Client: How does a helical minibinder grip a site where charged side chains, greasy ones and bare backbone lie side by side? Mine faces that problem on an HU domain-containing protein from Prosthecochloris.

The target sequence is MTDQKYTERIARKTALECSEAERVIELFVVGLIGELLRHGVACIRGIGCFELRHVAARRHSGQLMPPSKRIVFMTRPVSGFRCAELLQQVAGVSRDTARTCIRELAASFRSASSAREEFRLDGLGSFILRDGRYRFEPDHALEELFNQGYAHLPPVDVG

The 63-residue starting binder is MSKKEKKKEKKRKQIEELLKTAIKVLKIIIKYSKNGGEGDPEKIKLLFEYVVALLKEVVELLK

Backbone model:
């Protein structure tokens, strides 16, 4: 039942209906995931950057644990990533529409962050308050996607 | 350093980490082989599967 406030913001500021705005953001998320797969990093101007990090196989309690990939979020400026161009490419919208979508998405993120409310990007994950911190939690399906190559490696008892 | 050079360097470091981990797992396999059959064949097979998965990731990064 969580309302996606950025969809309404985008529709109000563009010629898009809410369903069209929702579709545009869905395609943007797909594009961001593609950037993560290809380059290990994807950013949203005004929000931050998502990085794909490799966690090496490690011994824990006498077991060798499988390697994994994690998605880590950082609230830092990242020059060079062109999220408006990405959005234009994946959704087929004008440059001005893409810029407005990104701006309103970022504004919605800042509003939710200030209010300590959940901010969700379906297909990527959500930001929620955990242990006094506003933390990114990736969707389970996304973690499975990035870890497919390790999915069948059980812990191994190595002493 | 340009953005292109930074991305290339980050990829190189990730490949290095994967190869180092693969070598670590190979050393565990060698240790079990030296202990005169204390290596369970199923465990040895799983350890080789770890190495294969890590090397497949290296191949993907080199594309």
């Amino acid at each position: 039942m969580t309302d996606q406030k950025y969809t309404e913001r985008i529709a109000r500021k563009t010629a898009l209906e809410c369903s069209e705005a929702e579709r545009v953001i869905e395609l943007f998320v797909v594009g961001l995931i593609g950037e993560l797969l290809r380059h290990g990093v994807a950013c949203i101007r005004g929000i931050g950057c998502f990085e794909l990090r490799h966690v090496a196989a490690r011994r824990h309690s006498g077991q060798l644990m499988p390697p994994s990939k994690r998605i880590v979020f950082m609230t830092r400026p990242v020059s060079g990533f062109r999220c408006a161009e990405l959005l234009q490419q994946v959704a087929g919208v004008s440059r001005d529409t893409a810029r407005t979508c990104i701006r309103e998405l970022a504004a919605s993120f800042r509003s939710a962050s200030s209010a300590r409310e959940e901010f969700r990007l379906d297909g990527l994950g959500s930001f929620i308050l955990r242990d006094g911190r506003y933390r990114f939690e990736p969707d389970h399906a996304l973690e499975e996607l990035f870890n497919q190559g390790y999915a069948h490696l059980p812990p191994v008892d190595v002493g | 350093m340009s953005k292109k050079e930074k991305k290339k360097e980050k990829k190189r470091k990730q490949i290095e980490e994967l190869l180092k981990t693969a070598i670590k797992v190979l050393k565990i396999i060698i240790k079990y082989s030296k202990n005169g059959g204390e290596g369970d064949p199923e465990k040895i097979k799983l350890l080789f599967e770890y190495v294969v998965a890590l090397l497949k990731e290296v191949v993907e990064l080199l594309k």

Consultant: It has to bury nonpolar surface without stranding polar groups. All the structures and outcomes here come from a model, and none is a measurement. Each step makes replacements in the binder and is compared with the incumbent, the best design so far. The starting binder has no reliably predicted position on the target.

Client: What happens with K13→R and S33→A, both in the first helix?

Consultant: Neither original residue has a known partner. The pair is predicted to be tolerated but makes no real difference. The binder still fails to settle, and the start remains the incumbent.

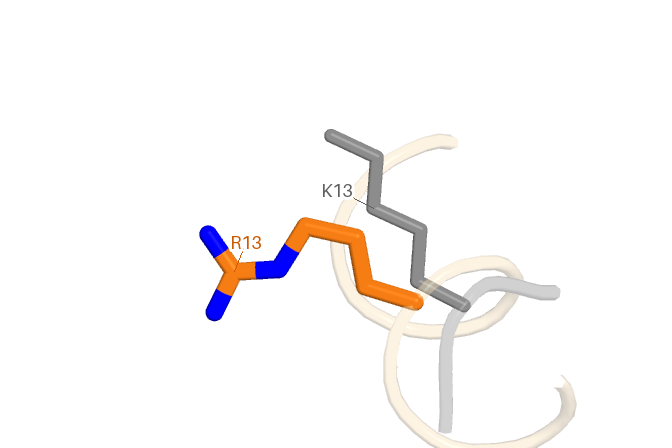
K13→R, with no target residue close enough to draw; close-ups show old side chains gray, new ones orange and target residues blue. Only one of the repeated predictions is pictured each time, with dashes for its possible hydrogen bonds; only those that persist from model to model count as bonds in the text.

Client: And K7→E with K10→V?

Consultant: These first-helix lysines also have no defined contacts. The variant outperforms the start in silico and becomes the incumbent. E7 lies against target H39, though near the like-charged E35, and V10 rests on target G40. Glycine leaves room for a compact nonpolar neighbor, and shedding positive charge may help too; the two effects cannot be separated.

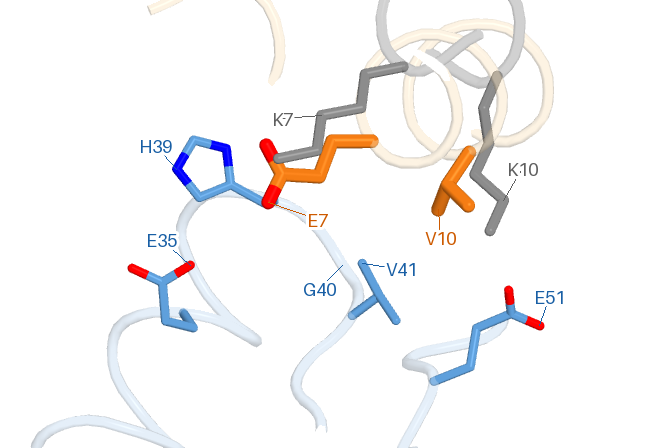
K10→V and K7→E beside target E35, H39, G40, V41 and E51.

Client: What about V25→W and L54→Y?

Consultant: V25 grazes target L64, while L54, in the second helix, sits against target P67 and Y150. The pair is predicted to be very damaging, and no convincing binding mode remains. One or both rings may be too bulky.

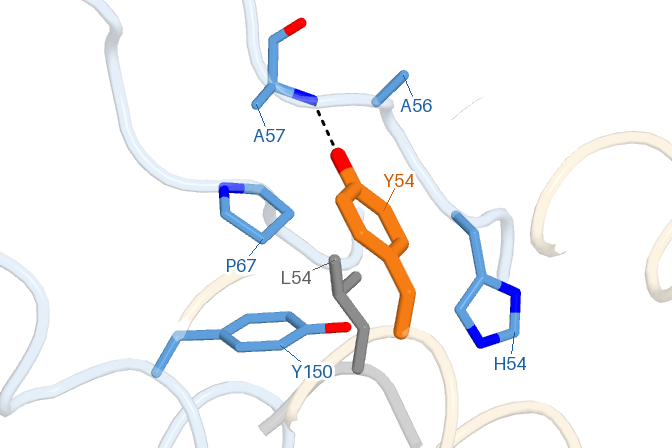
L54→Y with target H54, A56, A57, P67 and Y150.

Client: Suppose I make K6→E and L18→I.

Consultant: K6 forms a salt bridge with target E51 and touches V78; L18 leans on target H54. Predicted affinity is much higher, so both replacements enter the incumbent. E6 has no lasting partner, but I18 stays on target H54, now joined by binder E17 and T21, the latter through a hydrogen bond. The helix may seat better there, outweighing the lost salt bridge.

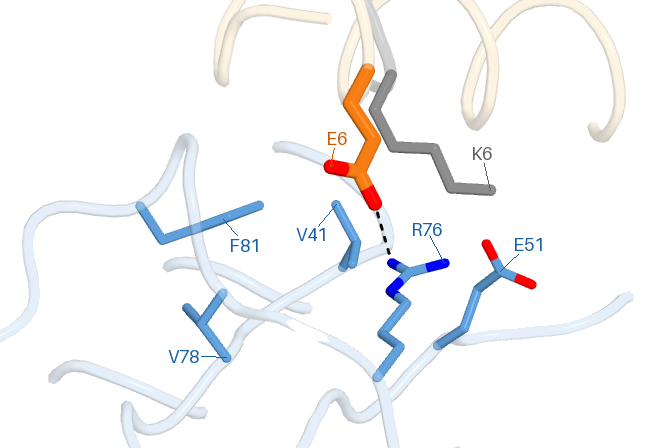
K6→E with target V41, E51, R76, V78 and F81.

Client: How do T21→D and A53→S fare?

Consultant: Besides that hydrogen bond, T21 touches target A56 and A57; A53 rests on target Y150. The variant underperforms badly in silico. D21 bonds to the target's A57 backbone, and S53 to its G149 backbone and H152, but binder positions 17 and 21 both leave target H54. The new bonds may not repay that loss.

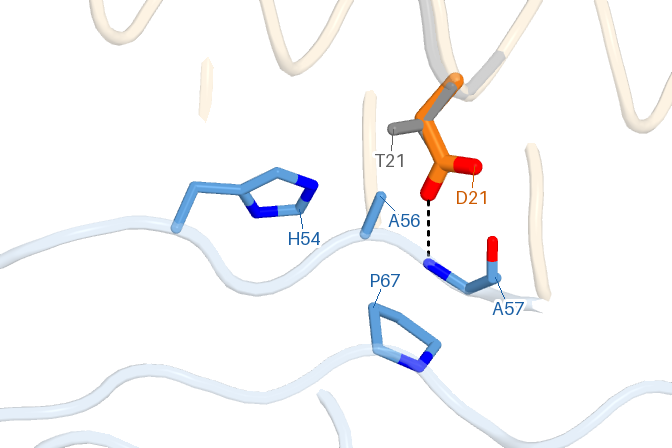
T21→D with target H54, A56, A57 and P67.

Client: What of E6→K, E17→Q, L46→V and A53→F together?

Consultant: E6 is free, E17 touches target H54, L46 covers target P154 and V156, and A53 meets target Y150. This set is predicted to destabilize the complex severely. The binder docks differently, with V46 on target H54, P67 and Y150, and F53 on target A57, R58 and L64. Perhaps phenylalanine cannot fit alanine's place.

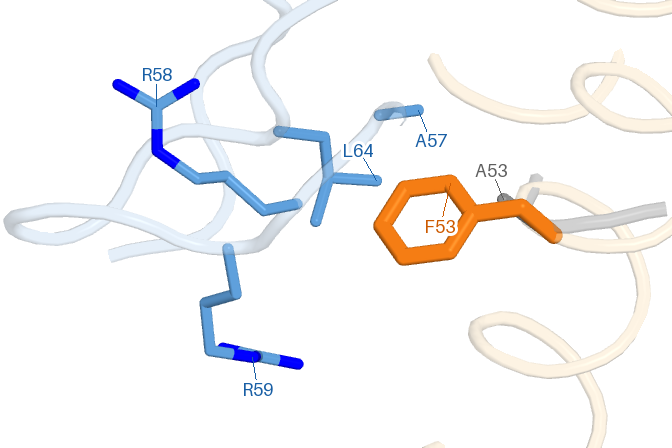
A53→F with target A57, R58, R59 and L64, the old binder superimposed on the new pose.

Client: And K3→Q with A53→S?

Consultant: K3 makes a salt bridge to target E35 and lies along G80 and F81; A53 is against target Y150. These replacements are expected to hurt greatly, leaving the binder's placement uncertain. Losing a charge pair while adding a hydroxyl at a packed position could be responsible.

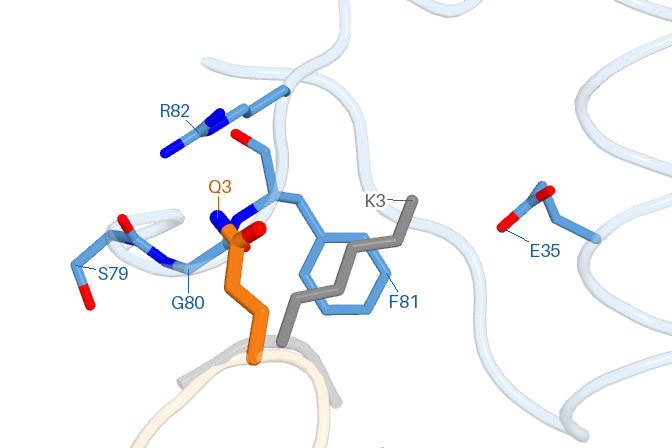
K3→Q with target E35, S79, G80, F81 and R82.

Client: Take K3→R, L47→A, E49→N and E57→M.

Consultant: On the target, K3 pairs with E35, L47 contacts V156, E49 brushes H152 and L153, and E57 forms a salt bridge with K69. Predicted affinity is far lower, with no dependable pose. Alanine offers less nonpolar surface and methionine cannot pair with lysine, so either may contribute.

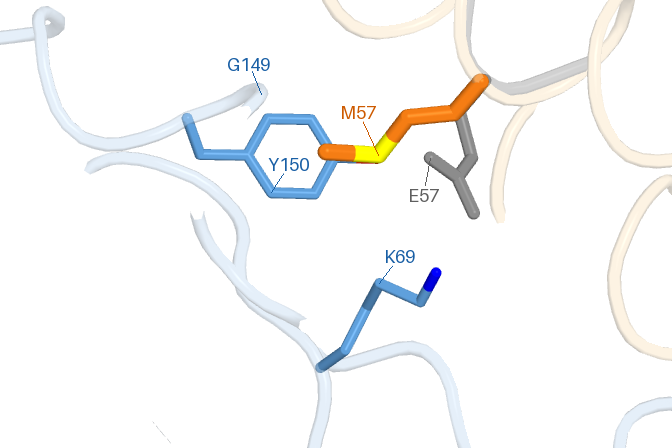
E57→M with target K69, G149 and Y150.

Client: What follows from K3→E, E6→F, Y50→W and E57→L?

Consultant: K3 and E57 hold their salt bridges, and E6 has no partner. Y50 nestles among target A57, L64, M65, P66, P67, L153 and V156, hydrogen bonding to the target backbone at L64 and P154. In silico, the variant underperforms by a wide margin and has no settled position. Tryptophan lacks tyrosine's hydroxyl and may crowd that pocket, though both salt bridges are also removed.

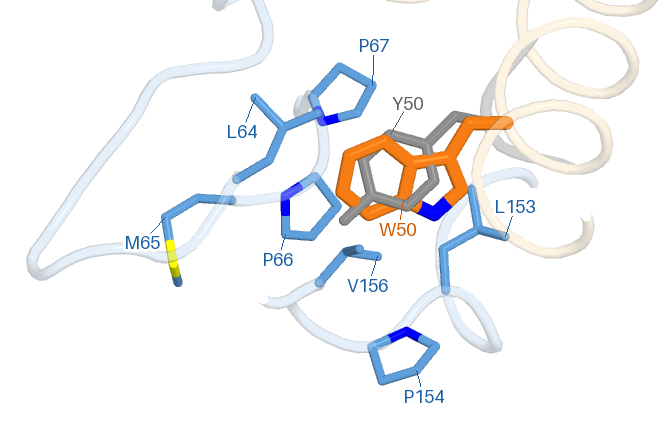
Y50→W with target L64, M65, P66, P67, L153, P154 and V156.

Client: How about K24→R and E57→I?

Consultant: K24 hydrogen bonds to the target's A57 backbone, and E57 pairs with target K69. The combination is predicted to be highly damaging, with no clear docking. Arginine can still donate a hydrogen bond, so I suspect the lost acid, without proof.

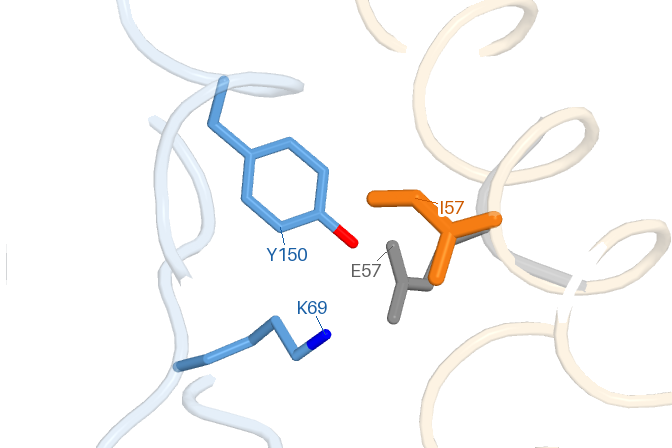
E57→I with target K69 and Y150.

Client: Consider Q14→S, L47→Y, Y50→W and E57→M.

Consultant: Q14 bonds to the target's L52 backbone, L47 touches target V156, Y50 fills its pocket, and E57 meets target K69. The set is expected to hurt badly, and no trustworthy pose emerges. Serine may be too short to reach, and the larger rings may compete for space.

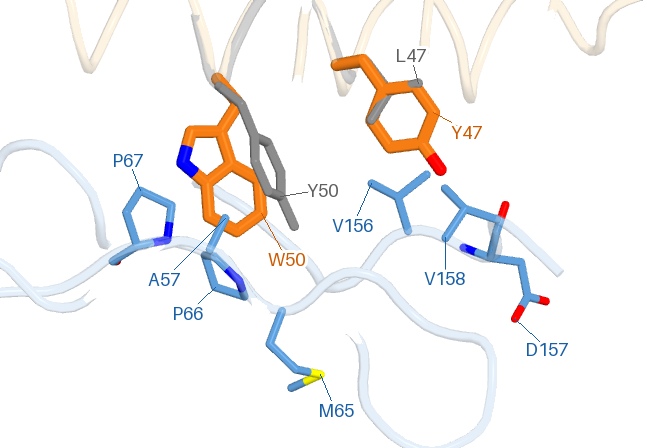
Y50→W and L47→Y with target A57, M65, P66, P67, V156, D157 and V158.

Client: What about K3→Q, E17→A, E49→D and L54→M?

Consultant: On the target, K3 pairs with E35, E17 touches H54, E49 skims H152 and L153, and L54 contacts P67 and Y150. Together they are predicted to be advantageous, and all enter the incumbent. Q3 only grazes target S79 and R82, and D49 target L153, while A17 and M54 keep their predecessors' partners. Binder E7 and Q14 lose hydrogen bonds to target H39 and L52. The contacts do not explain the gain, but the K3 salt bridge appears dispensable here.

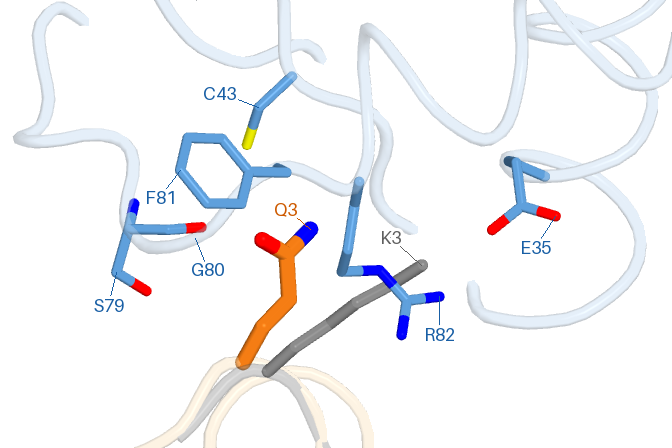
K3→Q with target E35, C43, S79, G80, F81 and R82.

Client: What do T21→D and A53→S do in this background?

Consultant: T21 still engages target H54, A56 and A57, and A53 target Y150. The pair is predicted to be tolerated, with no clear gain, so the incumbent stays. D21 keeps the hydrogen bond to target H54 and adds one to the A57 backbone. S53 bonds to target H152, while binder E57 loses its contact with target Y150. Retaining the histidine may be why this pair costs less than before.

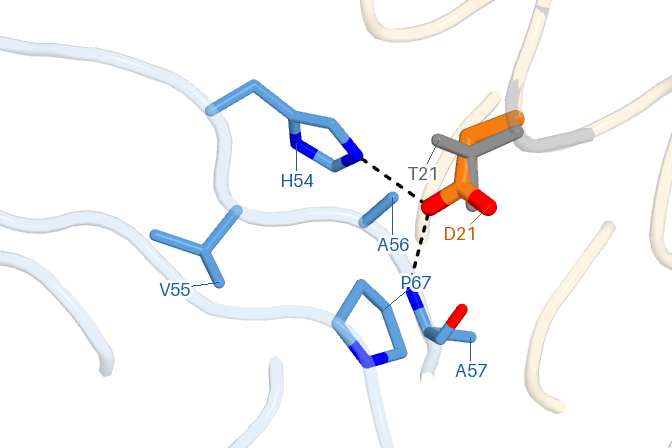
T21→D with target H54, V55, A56, A57 and P67.

Client: And K13→R with A53→S?

Consultant: K13 has no persistent partner, and A53 lies on target Y150. Predicted affinity is much lower, and the pose becomes unreliable. Each replacement has appeared in a neutral step, so the cause is unclear.

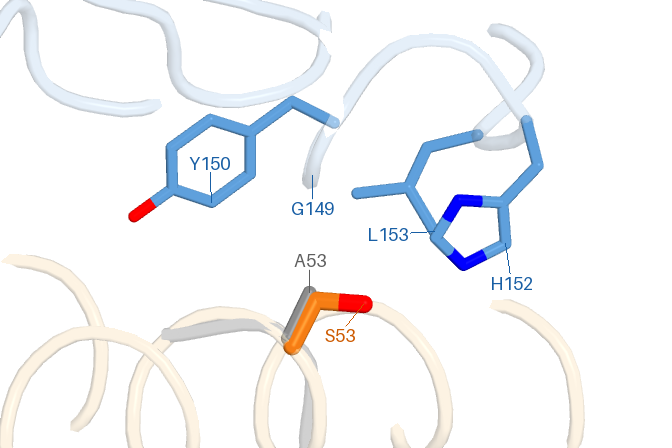
A53→S with target G149, Y150, H152 and L153.

Client: How do K45→A and E60→R behave?

Consultant: Neither second-helix residue makes steady contact with the target. The pair is predicted to destabilize the complex greatly, leaving no credible docking. Contacts offer no explanation, although a charge reversal could act at a distance.

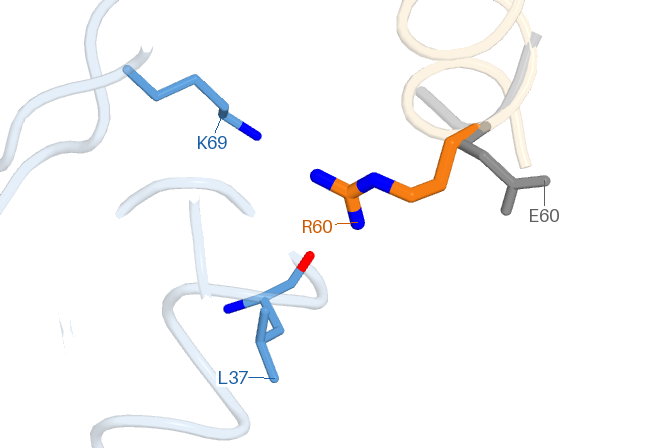
E60→R with target L37 and K69.

Client: Suppose I combine E7→Q, V25→L, Y50→K and E57→K.

Consultant: E7 touches target H39, V25 grazes target A57 and L64, Y50 occupies its pocket, and E57 bonds to target K69 and Y150. This variant underperforms heavily in silico, with its placement unresolved. In the incumbent's pose, one new lysine would enter a largely nonpolar pocket and the other would face a like charge, both plausible penalties.

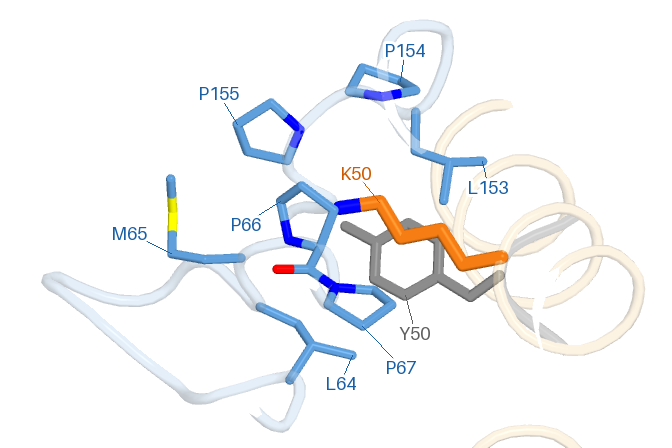
Y50→K with target L64, M65, P66, P67, L153, P154 and P155.

Client: What about K4→H and K43→G?

Consultant: K4 has no regular partner; K43 lies along target V156 and D157, bonding to the latter's backbone. The pair is expected to hurt severely, and the model cannot place the binder with confidence. Glycine removes the contacting side chain and may loosen the helix.

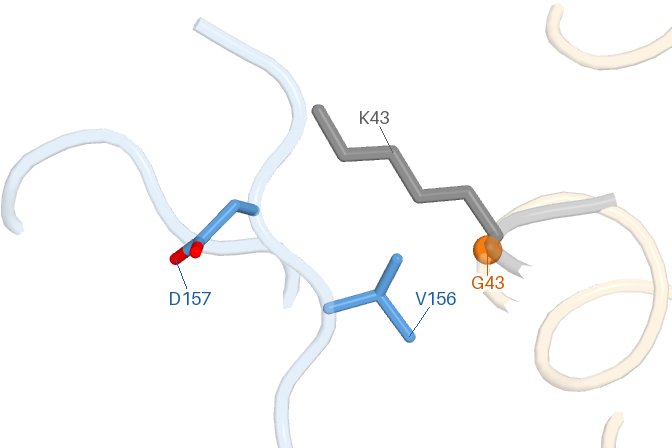
K43→G with target V156 and D157.

Client: And Q14→K with A17→E?

Consultant: Q14 rests on target L52 and A17 on target H54. These are predicted to be very damaging, with no well-defined complex. Earlier incumbents carry E17, which points toward the lysine, though the background differs.

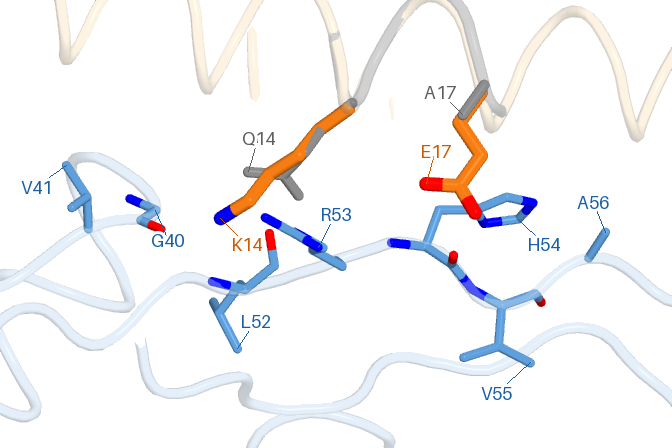
Q14→K and A17→E with target G40, V41, L52, R53, H54, V55 and A56.

Client: What happens with K11→R, T21→S, Y50→L and M54→Y?

Consultant: K11 bonds to the target's R38 backbone, T21 to target H54, Y50 fills its pocket, and M54 touches target P67 and Y150. Predicted affinity is far lower, again without a reliable pose. Leucine cannot make tyrosine's hydrogen bonds, and a ring at 54 may be too large, but neither is tested alone.

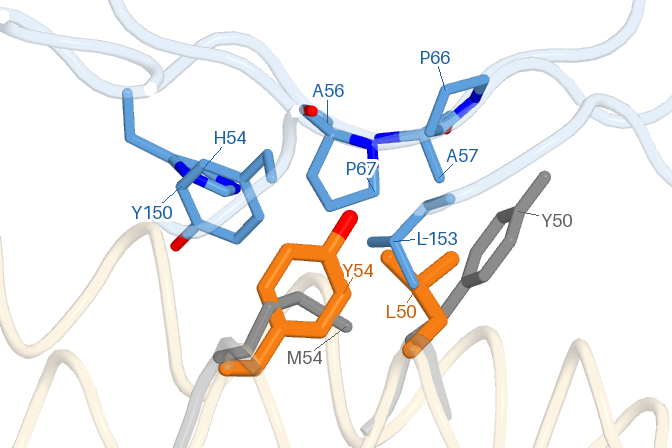
Y50→L and M54→Y with target H54, A56, A57, P66, P67, Y150 and L153.

Client: Which design is best overall?

Consultant: The one carrying K3→Q, K6→E, K7→E, K10→V, E17→A, L18→I, E49→D and L54→M. It far outperforms the start in silico, with a confidently predicted interface.

Its sequence is MSQKEEEKEVKRKQIEAILKTAIKVLKIIIKYSKNGGEGDPEKIKLLFDYVVAMLKEVVELLK

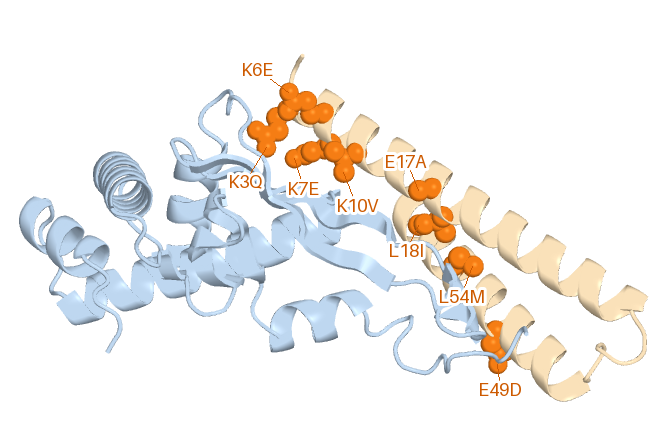
The final complex, target pale blue and binder pale orange, with side chains that differ from the start as orange spheres.

Client: So what does this target want from a binder?

Consultant: Along the first helix, the predictions favor a compact nonpolar V10 against target G40, V41 and E51, with E7 on target H39 and Q14 on target L52. Binder A17, I18 and a hydrogen-bonding residue at 21 gather around target H54. Binder K11, K24, Y32 and K43 supply hydrogen bonds to target backbone.

On the second helix, they favor Y50, whose ring and hydroxyl suit a proline-rich pocket with exposed backbone. Around it belong leucines at 46 and 47 against target V156, a small residue at 53 and a flexible nonpolar one at 54 against target Y150, and glutamate at 57 for target K69.

They argue against replacing binder Y50 or E57, putting rings at 53 or 54, or using glycine at 43. Every variant doing so fares much worse in the model, but each carries other replacements too, so these cautions remain inferences.